# A helical minibinder against a Chitinophagaceae response regulator

The starting design is a 94-residue minibinder: SSAAEEEAHRREIEQSKKDLAFLKKNLGKKLKRLDKARREKGTVTDEEYKKAQELLAKYTKEYQDALDKGEIPMEELMKMGELNVFAQSLLARQ

Its target is a response regulator from Chitinophagaceae, or possibly one domain of it: MAKFTDVLLVEDDPITIMVCDRIIKMSSFAERVKSCENGKVGIEYLSGLAADCSAPTIIFLDINMPVMNGWDFLEEFDKIKSRFKSLPRIYLLSSTVDPEDYKKAKKFTLVQDFISKPLSKEALQNIN

Predicted complex (target, then binder):
Amino acid sequence: MAKFTDVLLVEDDPITIMVCDRIIKMSSFAERVKSCENGKVGIEYLSGLAADCSAPTIIFLDINMPVMNGWDFLEEFDKIKSRFKSLPRIYLLSSTVDPEDYKKAKKFTLVQDFISKPLSKEALQNIN
Amino acid sequence: SSAAEEEAHRREIEQSKKDLAFLKKNLGKKLKRLDKARREKGTVTDEEYKKAQELLAKYTKEYQDALDKGEIPMEELMKMGELNVFAQSLLARQ
Repeated sequence: MAKFTDVLLVEDDPITIMVCDRIIKMSSFAERVKSCENGKVGIEYLSGLAADCSAPTIIFLDINMPVMNGWDFLEEFDKIKSRFKSLPRIYLLSSTVDPEDYKKAKKFTLVQDFISKPLSKEALQNIN
Repeated sequence: SSAAEEEAHRREIEQSKKDLAFLKKNLGKKLKRLDKARREKGTVTDEEYKKAQELLAKYTKEYQDALDKGEIPMEELMKMGELNVFAQSLLARQ
């Protein structure tokens, strides 16, 4: 029995996508995992969902991506979030987190925390 | 299916694990050398980058194949993820 129904992973590195997808599934964390290869694809996917639907409960968002980075994704999501019946909890993925990243994240109220890559079973267990 | 088919499948999984372990070790060695060269010389040659990228691509393919076969322990997934994070930090350009 999966803990969550739908999880969105926004990440450009194919190895990270494979590892995260497998760990999420092996941990029974989510029933469905949708992966988007960059922020632009992620925003397009979310914008294509029906109005007044629920957004994915959890979004794992890589900060460092080409095309549209994680910060740009958060700015764009703020513009469309009012269309959703319920809003996601967003976790930022990063290999390292410096103090400036924490400051920057504070402006985005949907961001719950940072998770060090690679996504671990322990990190998933701390998400309720 | 038959006992012979089950044994052949088991051997295939074990060989895949060995191949992946070999690639992981070689990639790890290459990345450590690349990191040392960058720290000591301030730069890394295009040839060294290309060789590391080729090995990473081969590792990625073998990893995907092993995942499709379905018997990678969680601990190995984590170690492979850590190696990938290290590779990305060293092989990213600009």

Binder helix 2 lies against a target helix bearing Ile15, Met18 and Arg22. Binder helix 3 touches both that helix and the target's Lys117 to Lys121 stretch, and forms hydrogen bonds to target Asp13 and Thr16. Every structure and binding outcome here is predicted, with none measured. Each trial makes one mutation in the best design so far, and only improvements carry forward.

## The contact faces of helices 2 and 3

Is Gln64Glu expected to increase the binder's affinity for the target? No; no change is expected. In helix 2, Gln64 rests against target Met18. Glutamate has a similar shape, which may explain the tie, though the variant's placement is uncertain.

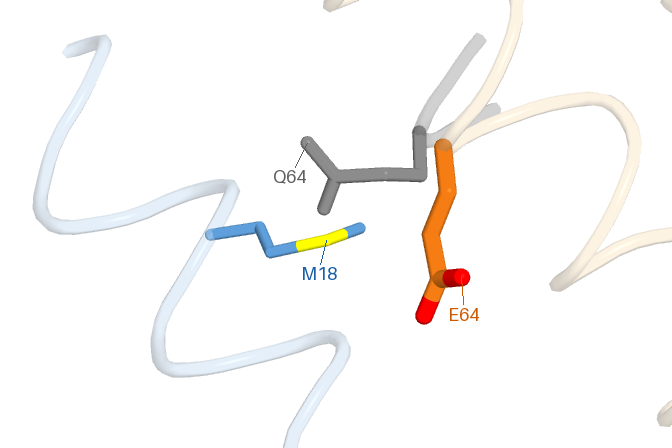
Gln64Glu near target Met18, with the old side chain gray, the new one orange and the target blue. Here and below, any dashes link polar atoms that lie close in one sampled model; the text follows the consensus of the predictions, so the two can differ.

Is predicted binding tighter, looser or the same with Val85Ser? Looser. Val85 in helix 3 sits against target Lys117 and Pro118. The variant has no reliable modelled position, but small, polar serine probably covers this patch less well.

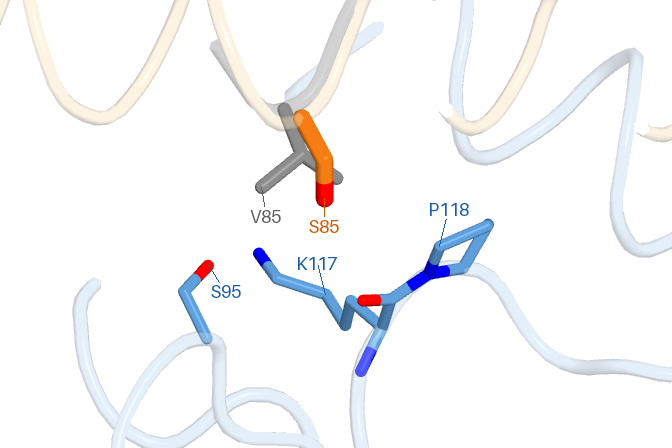
Val85Ser with target Ser95, Lys117 and Pro118.

Where is Met78Ile predicted to land relative to the best design so far? On par. Met78 in helix 3 touches target Ser120. Isoleucine keeps the site hydrophobic, which may suffice, although its own contacts are uncertain.

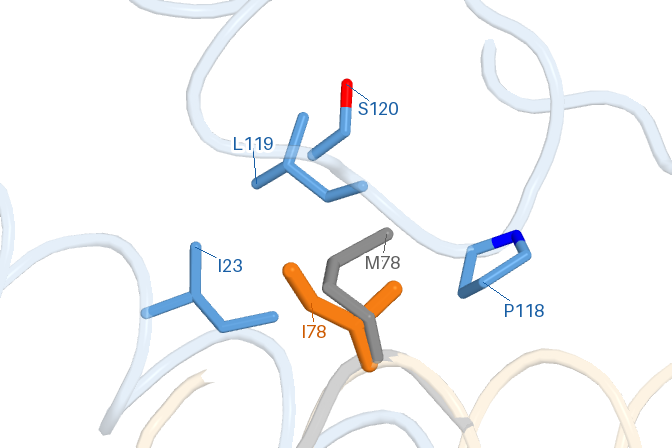
Met78Ile with target Ile23, Pro118, Leu119 and Ser120.

Is Leu67Tyr expected to raise affinity? No; a decrease is expected. Leu67 in helix 2 nestles against target Met18 and Arg22. A bulkier, rigid ring may fit poorly there, but no dependable arrangement emerges to confirm this.

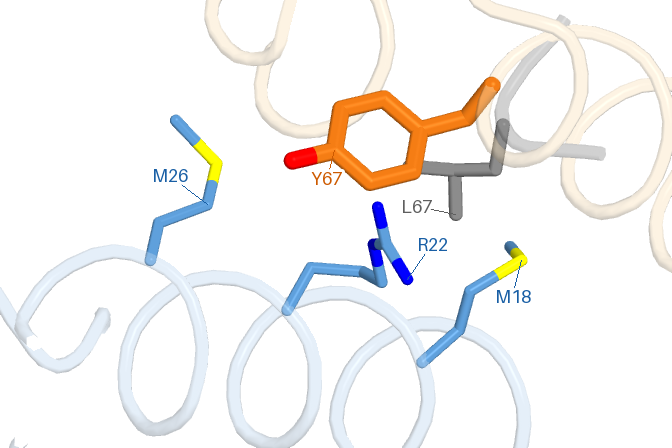
Leu67Tyr with target Met18, Arg22 and Met26.

Does Gly81Leu make modelled binding tighter, looser or the same? Looser. Gly81 in helix 3 only grazes target Val19 and Pro118. Leucine's contacts are unresolved, but having no side chain here may be what lets the helix approach closely.

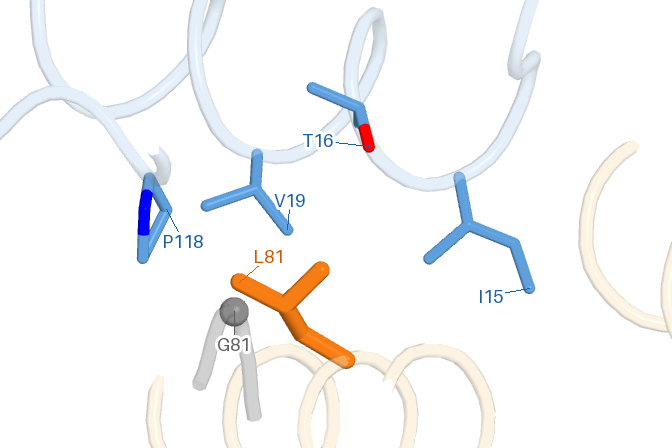
Gly81Leu with target Ile15, Thr16, Val19 and Pro118.

Where do the predictions put Met74Tyr against the best design so far? Far above it, and the mutation carries forward. Early in helix 3, Met74 contacts target Ile23, Met26 and Lys121. Tyrosine gives up Met26, keeps the others and adds a hydrogen bond to the backbone of target Lys121. Binder Met78 also gains contact with target Pro118. A rigid ring with a hydrogen-bonding tip plausibly fixes this end of the helix better than flexible methionine.

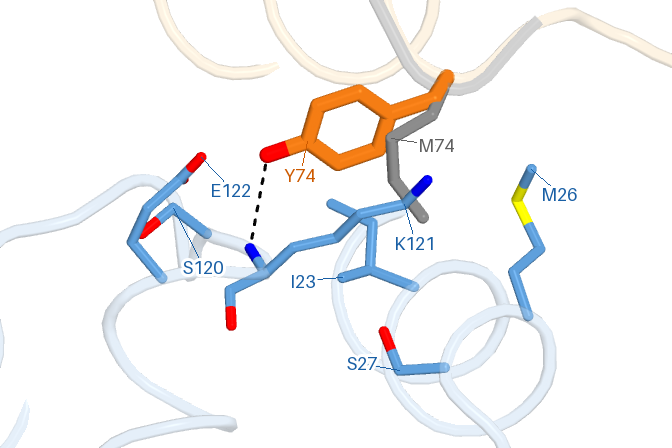
Met74Tyr with target residues including Ile23, Met26 and Lys121.

## Helix 3 and the loop leading into it

Should Ser89Gln increase the computed affinity? No; no change is expected. Ser89, late in helix 3, makes no lasting contact. The longer glutamine just brushes target Ser95 and Thr96, apparently too lightly to matter.

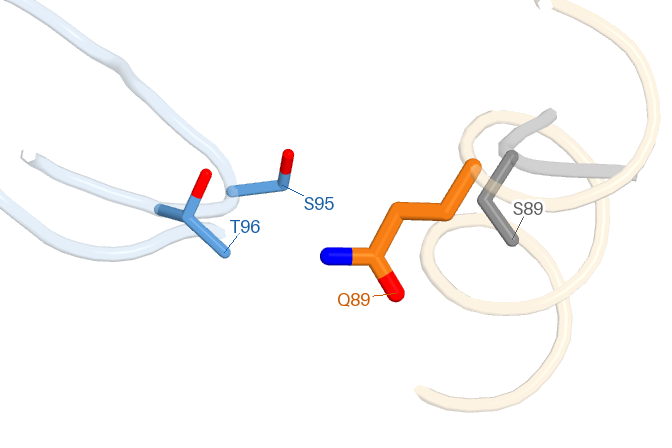
Ser89Gln with target Ser95 and Thr96.

What is the predicted verdict on Met78Glu: tighter, looser or the same? Much looser. Binder Met78 now lies against target Pro118 and Ser120. The variant cannot be placed with confidence, but burying a charge beside a nonpolar proline ring is likely costly.

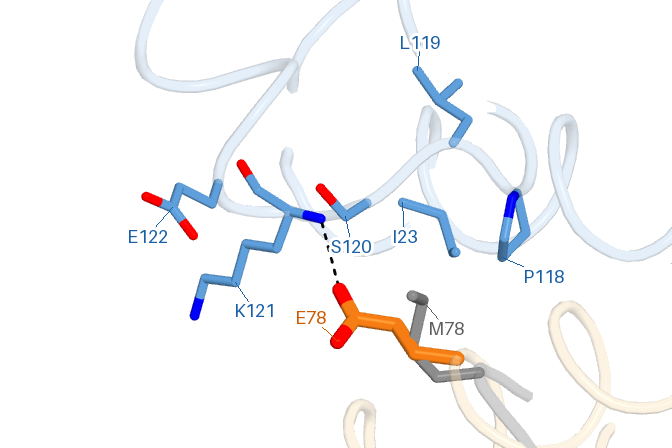
Met78Glu with target residues including Ile23, Pro118 and Ser120.

Where is Tyr74Phe expected to stand relative to the best design so far? Far below it. Binder Tyr74 leans on target Ile23 and Lys121 and hydrogen-bonds to the latter's backbone. Phenylalanine lacks only the hydroxyl, which points to that bond as important, though the variant's own position is uncertain.

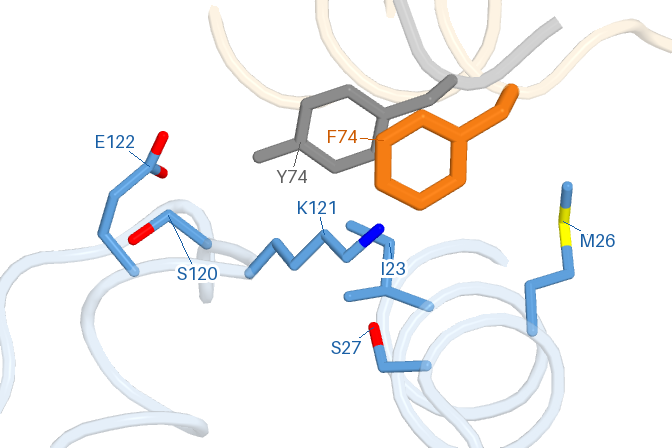
Tyr74Phe with target residues including Ile23 and Lys121.

Is Tyr74Leu expected to strengthen binding? No; a large decrease is expected. Leucine could offer hydrophobic surface to target Ile23, but it lacks tyrosine's reach and its side chain cannot hydrogen-bond to target Lys121. Those losses may explain why no clear binding arrangement emerges.

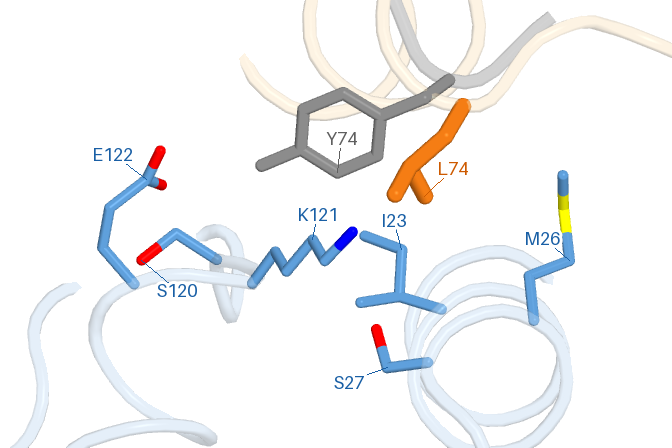
Tyr74Leu with target residues including Ile23, Met26 and Lys121.

Is computed binding tighter, looser or the same with Glu71Ser? The same. In the loop before helix 3, either side chain merely skims target Arg22, suggesting that the charge contributes little. Binder Tyr74 gains a hydrogen bond to target Glu122, without evident benefit.

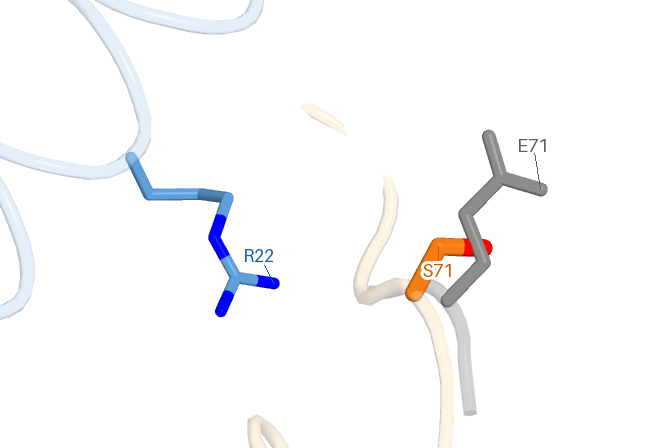
Glu71Ser with target Arg22.

Where does Met78Phe fall in the predictions? On par with the best design so far. Phenylalanine meets target Pro118 and Ser120 just as methionine does, so the site seems to accept a larger hydrophobic group without rewarding it.

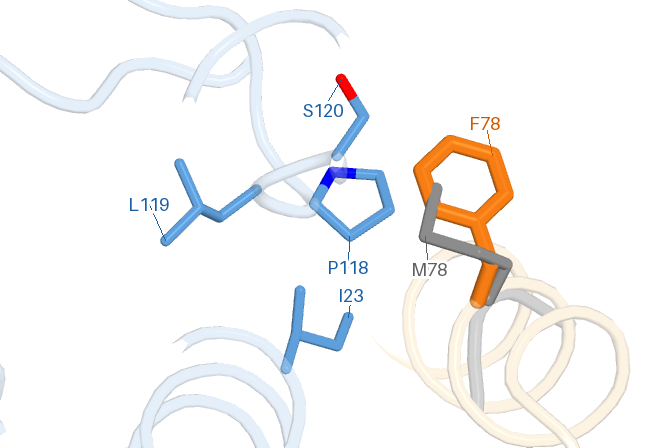
Met78Phe with target Ile23, Pro118, Leu119 and Ser120.

Is Tyr74Ile predicted to improve affinity? No; a large drop is expected. Short, branched isoleucine cannot reproduce tyrosine's hydrogen bond to the backbone of target Lys121. Its placement is unreliable, but the result again suggests that hydrophobicity alone is insufficient here.

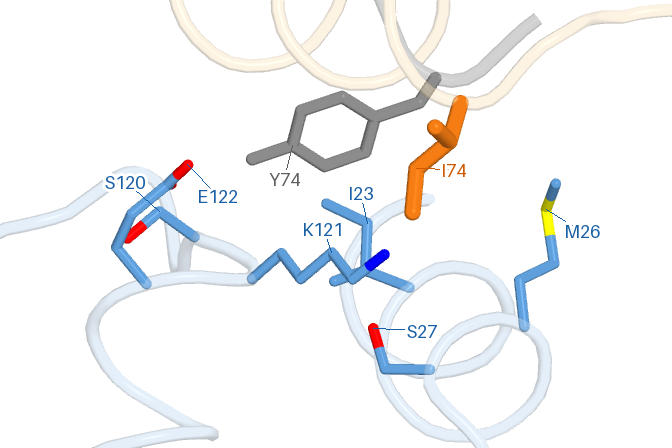
Tyr74Ile with target residues including Ile23 and Lys121.

Does Glu76Pro leave predicted binding tighter, looser or the same? Much tighter, and it joins Met74Tyr in the best design so far. Neither residue at this helix 3 position steadily touches the target, yet the binder shifts. In helix 1, Glu12 gains a salt bridge with target Arg22, Gln15 settles against that arginine, and Asp19 meets target Met18. Binder Thr60, Gln64 and Leu77 lose their respective contacts with target Ile15, Met18 and Arg22. Proline restricts the backbone and is often tolerated in a helix's first turn, so it may favor a shape that presents helix 1 to the target.

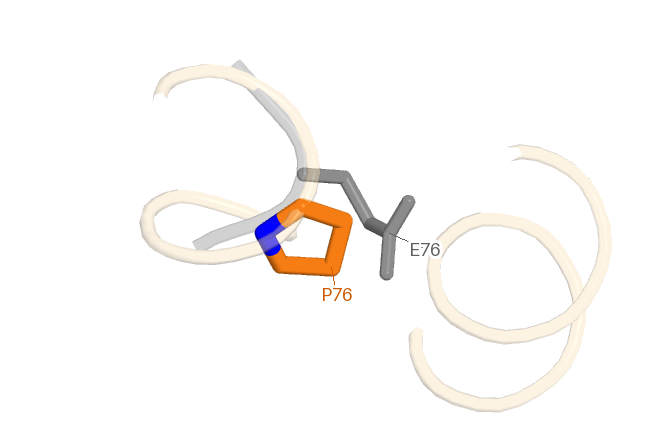
Glu76Pro, with no target residue close enough to be drawn.

## The contact faces of helices 1 and 3

Is Phe22Trp expected to increase affinity? No; no change is expected. In helix 1, either ring covers target Pro14, Ile15 and Met18. Tryptophan finds no new partner, and binder Leu77 loses touch with target Ile23. Phenylalanine appears large enough for this hydrophobic patch.

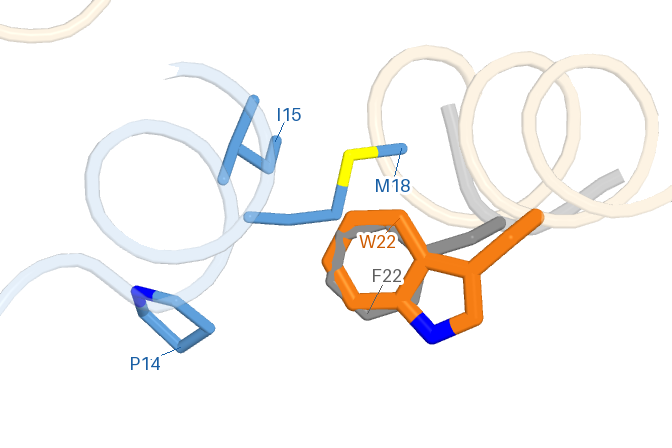
Phe22Trp with target Pro14, Ile15 and Met18.

What is the modelled verdict on Leu77Ile: tighter, looser or the same? The same. Leu77 in helix 3 contacts target Val19, Ile23 and Met26. Isoleucine drops the Ile23 contact, while binder Lys30 picks up target Ile15. These small differences may offset each other.

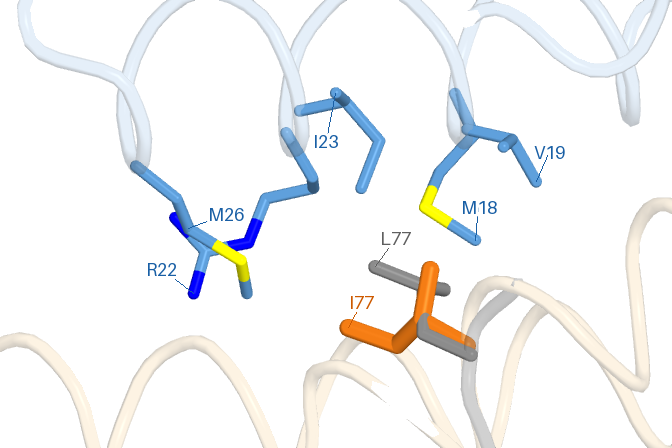
Leu77Ile with target residues including Val19, Ile23 and Met26.

Where is Met78Val predicted to land against the best design so far? On par. In the shifted complex, binder Met78 reaches target Ile23, Pro118, Leu119 and Ser120, while valine retains only Ile23. The contacts do not explain the tie, though it matches the tolerance for other hydrophobic residues here.

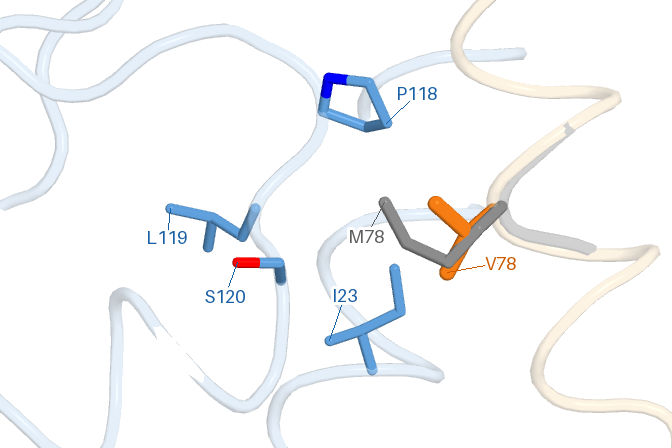
Met78Val with target Ile23, Pro118, Leu119 and Ser120.

Is Gln15Glu expected to raise affinity? No; no change is expected. Gln15 in helix 1 rests on target Arg22. Glutamate forms a salt bridge with that arginine, but binder Glu12 loses its own, so one pairing seems simply to replace another.

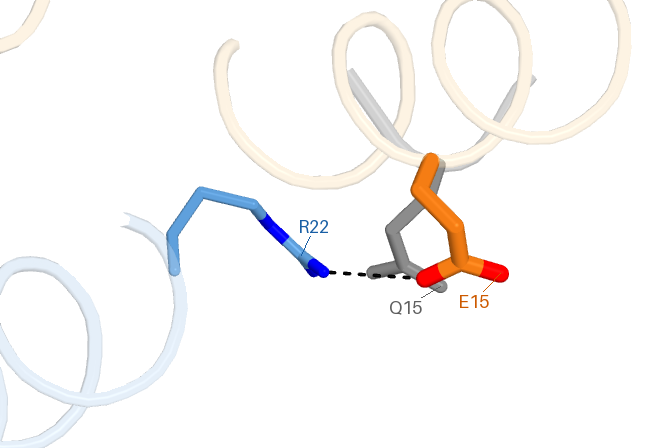
Gln15Glu with target Arg22.

## The whole interface

The best design overall is Met74Tyr/Glu76Pro, with a confidently modelled interface and far better predicted binding than the start: SSAAEEEAHRREIEQSKKDLAFLKKNLGKKLKRLDKARREKGTVTDEEYKKAQELLAKYTKEYQDALDKGEIPYEPLMKMGELNVFAQSLLARQ

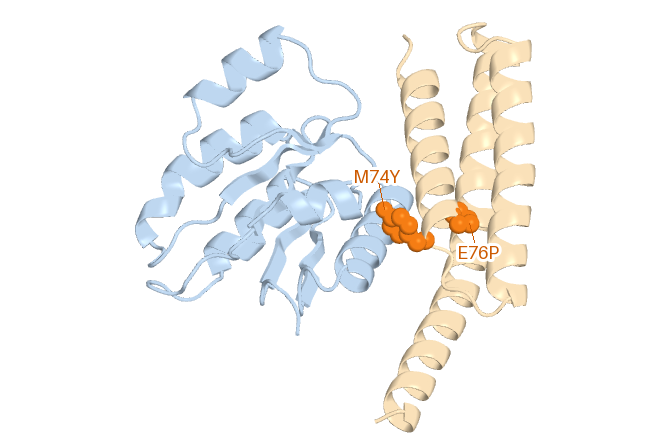
The final complex, with the target pale blue, the binder pale orange and side chains that differ from the start as orange spheres.

The predictions favor tyrosine at binder position 74, where it lies against target Ile23 and hydrogen-bonds to the backbone of target Lys121. They also favor proline at 76, which appears to act indirectly through the way the binder sits.

Along binder helix 3, they favor hydrophobic side chains with some freedom of shape. Leucine or isoleucine serves at 77, against target Val19 and Met26, and isoleucine, phenylalanine and valine each match methionine at 78 where tried. Binder Val85 rests on target Ser95 and Lys117, while binder Asn84, never varied, hydrogen-bonds to target Asp13 and Thr16.

In the favored arrangement, binder helix 1 covers target Pro14, Ile15 and Met18 with an aromatic residue at 22, supported by its Leu23 and Leu27. Binder Glu12 and Asp19 pair with target Arg22, and binder Lys30 with target Asp13, although no mutation tests those residues directly.

The predictions weigh against purely hydrophobic residues at binder position 74, glutamate at 78 and, in the starting design, serine at 85, leucine in place of Gly81 and tyrosine at 67.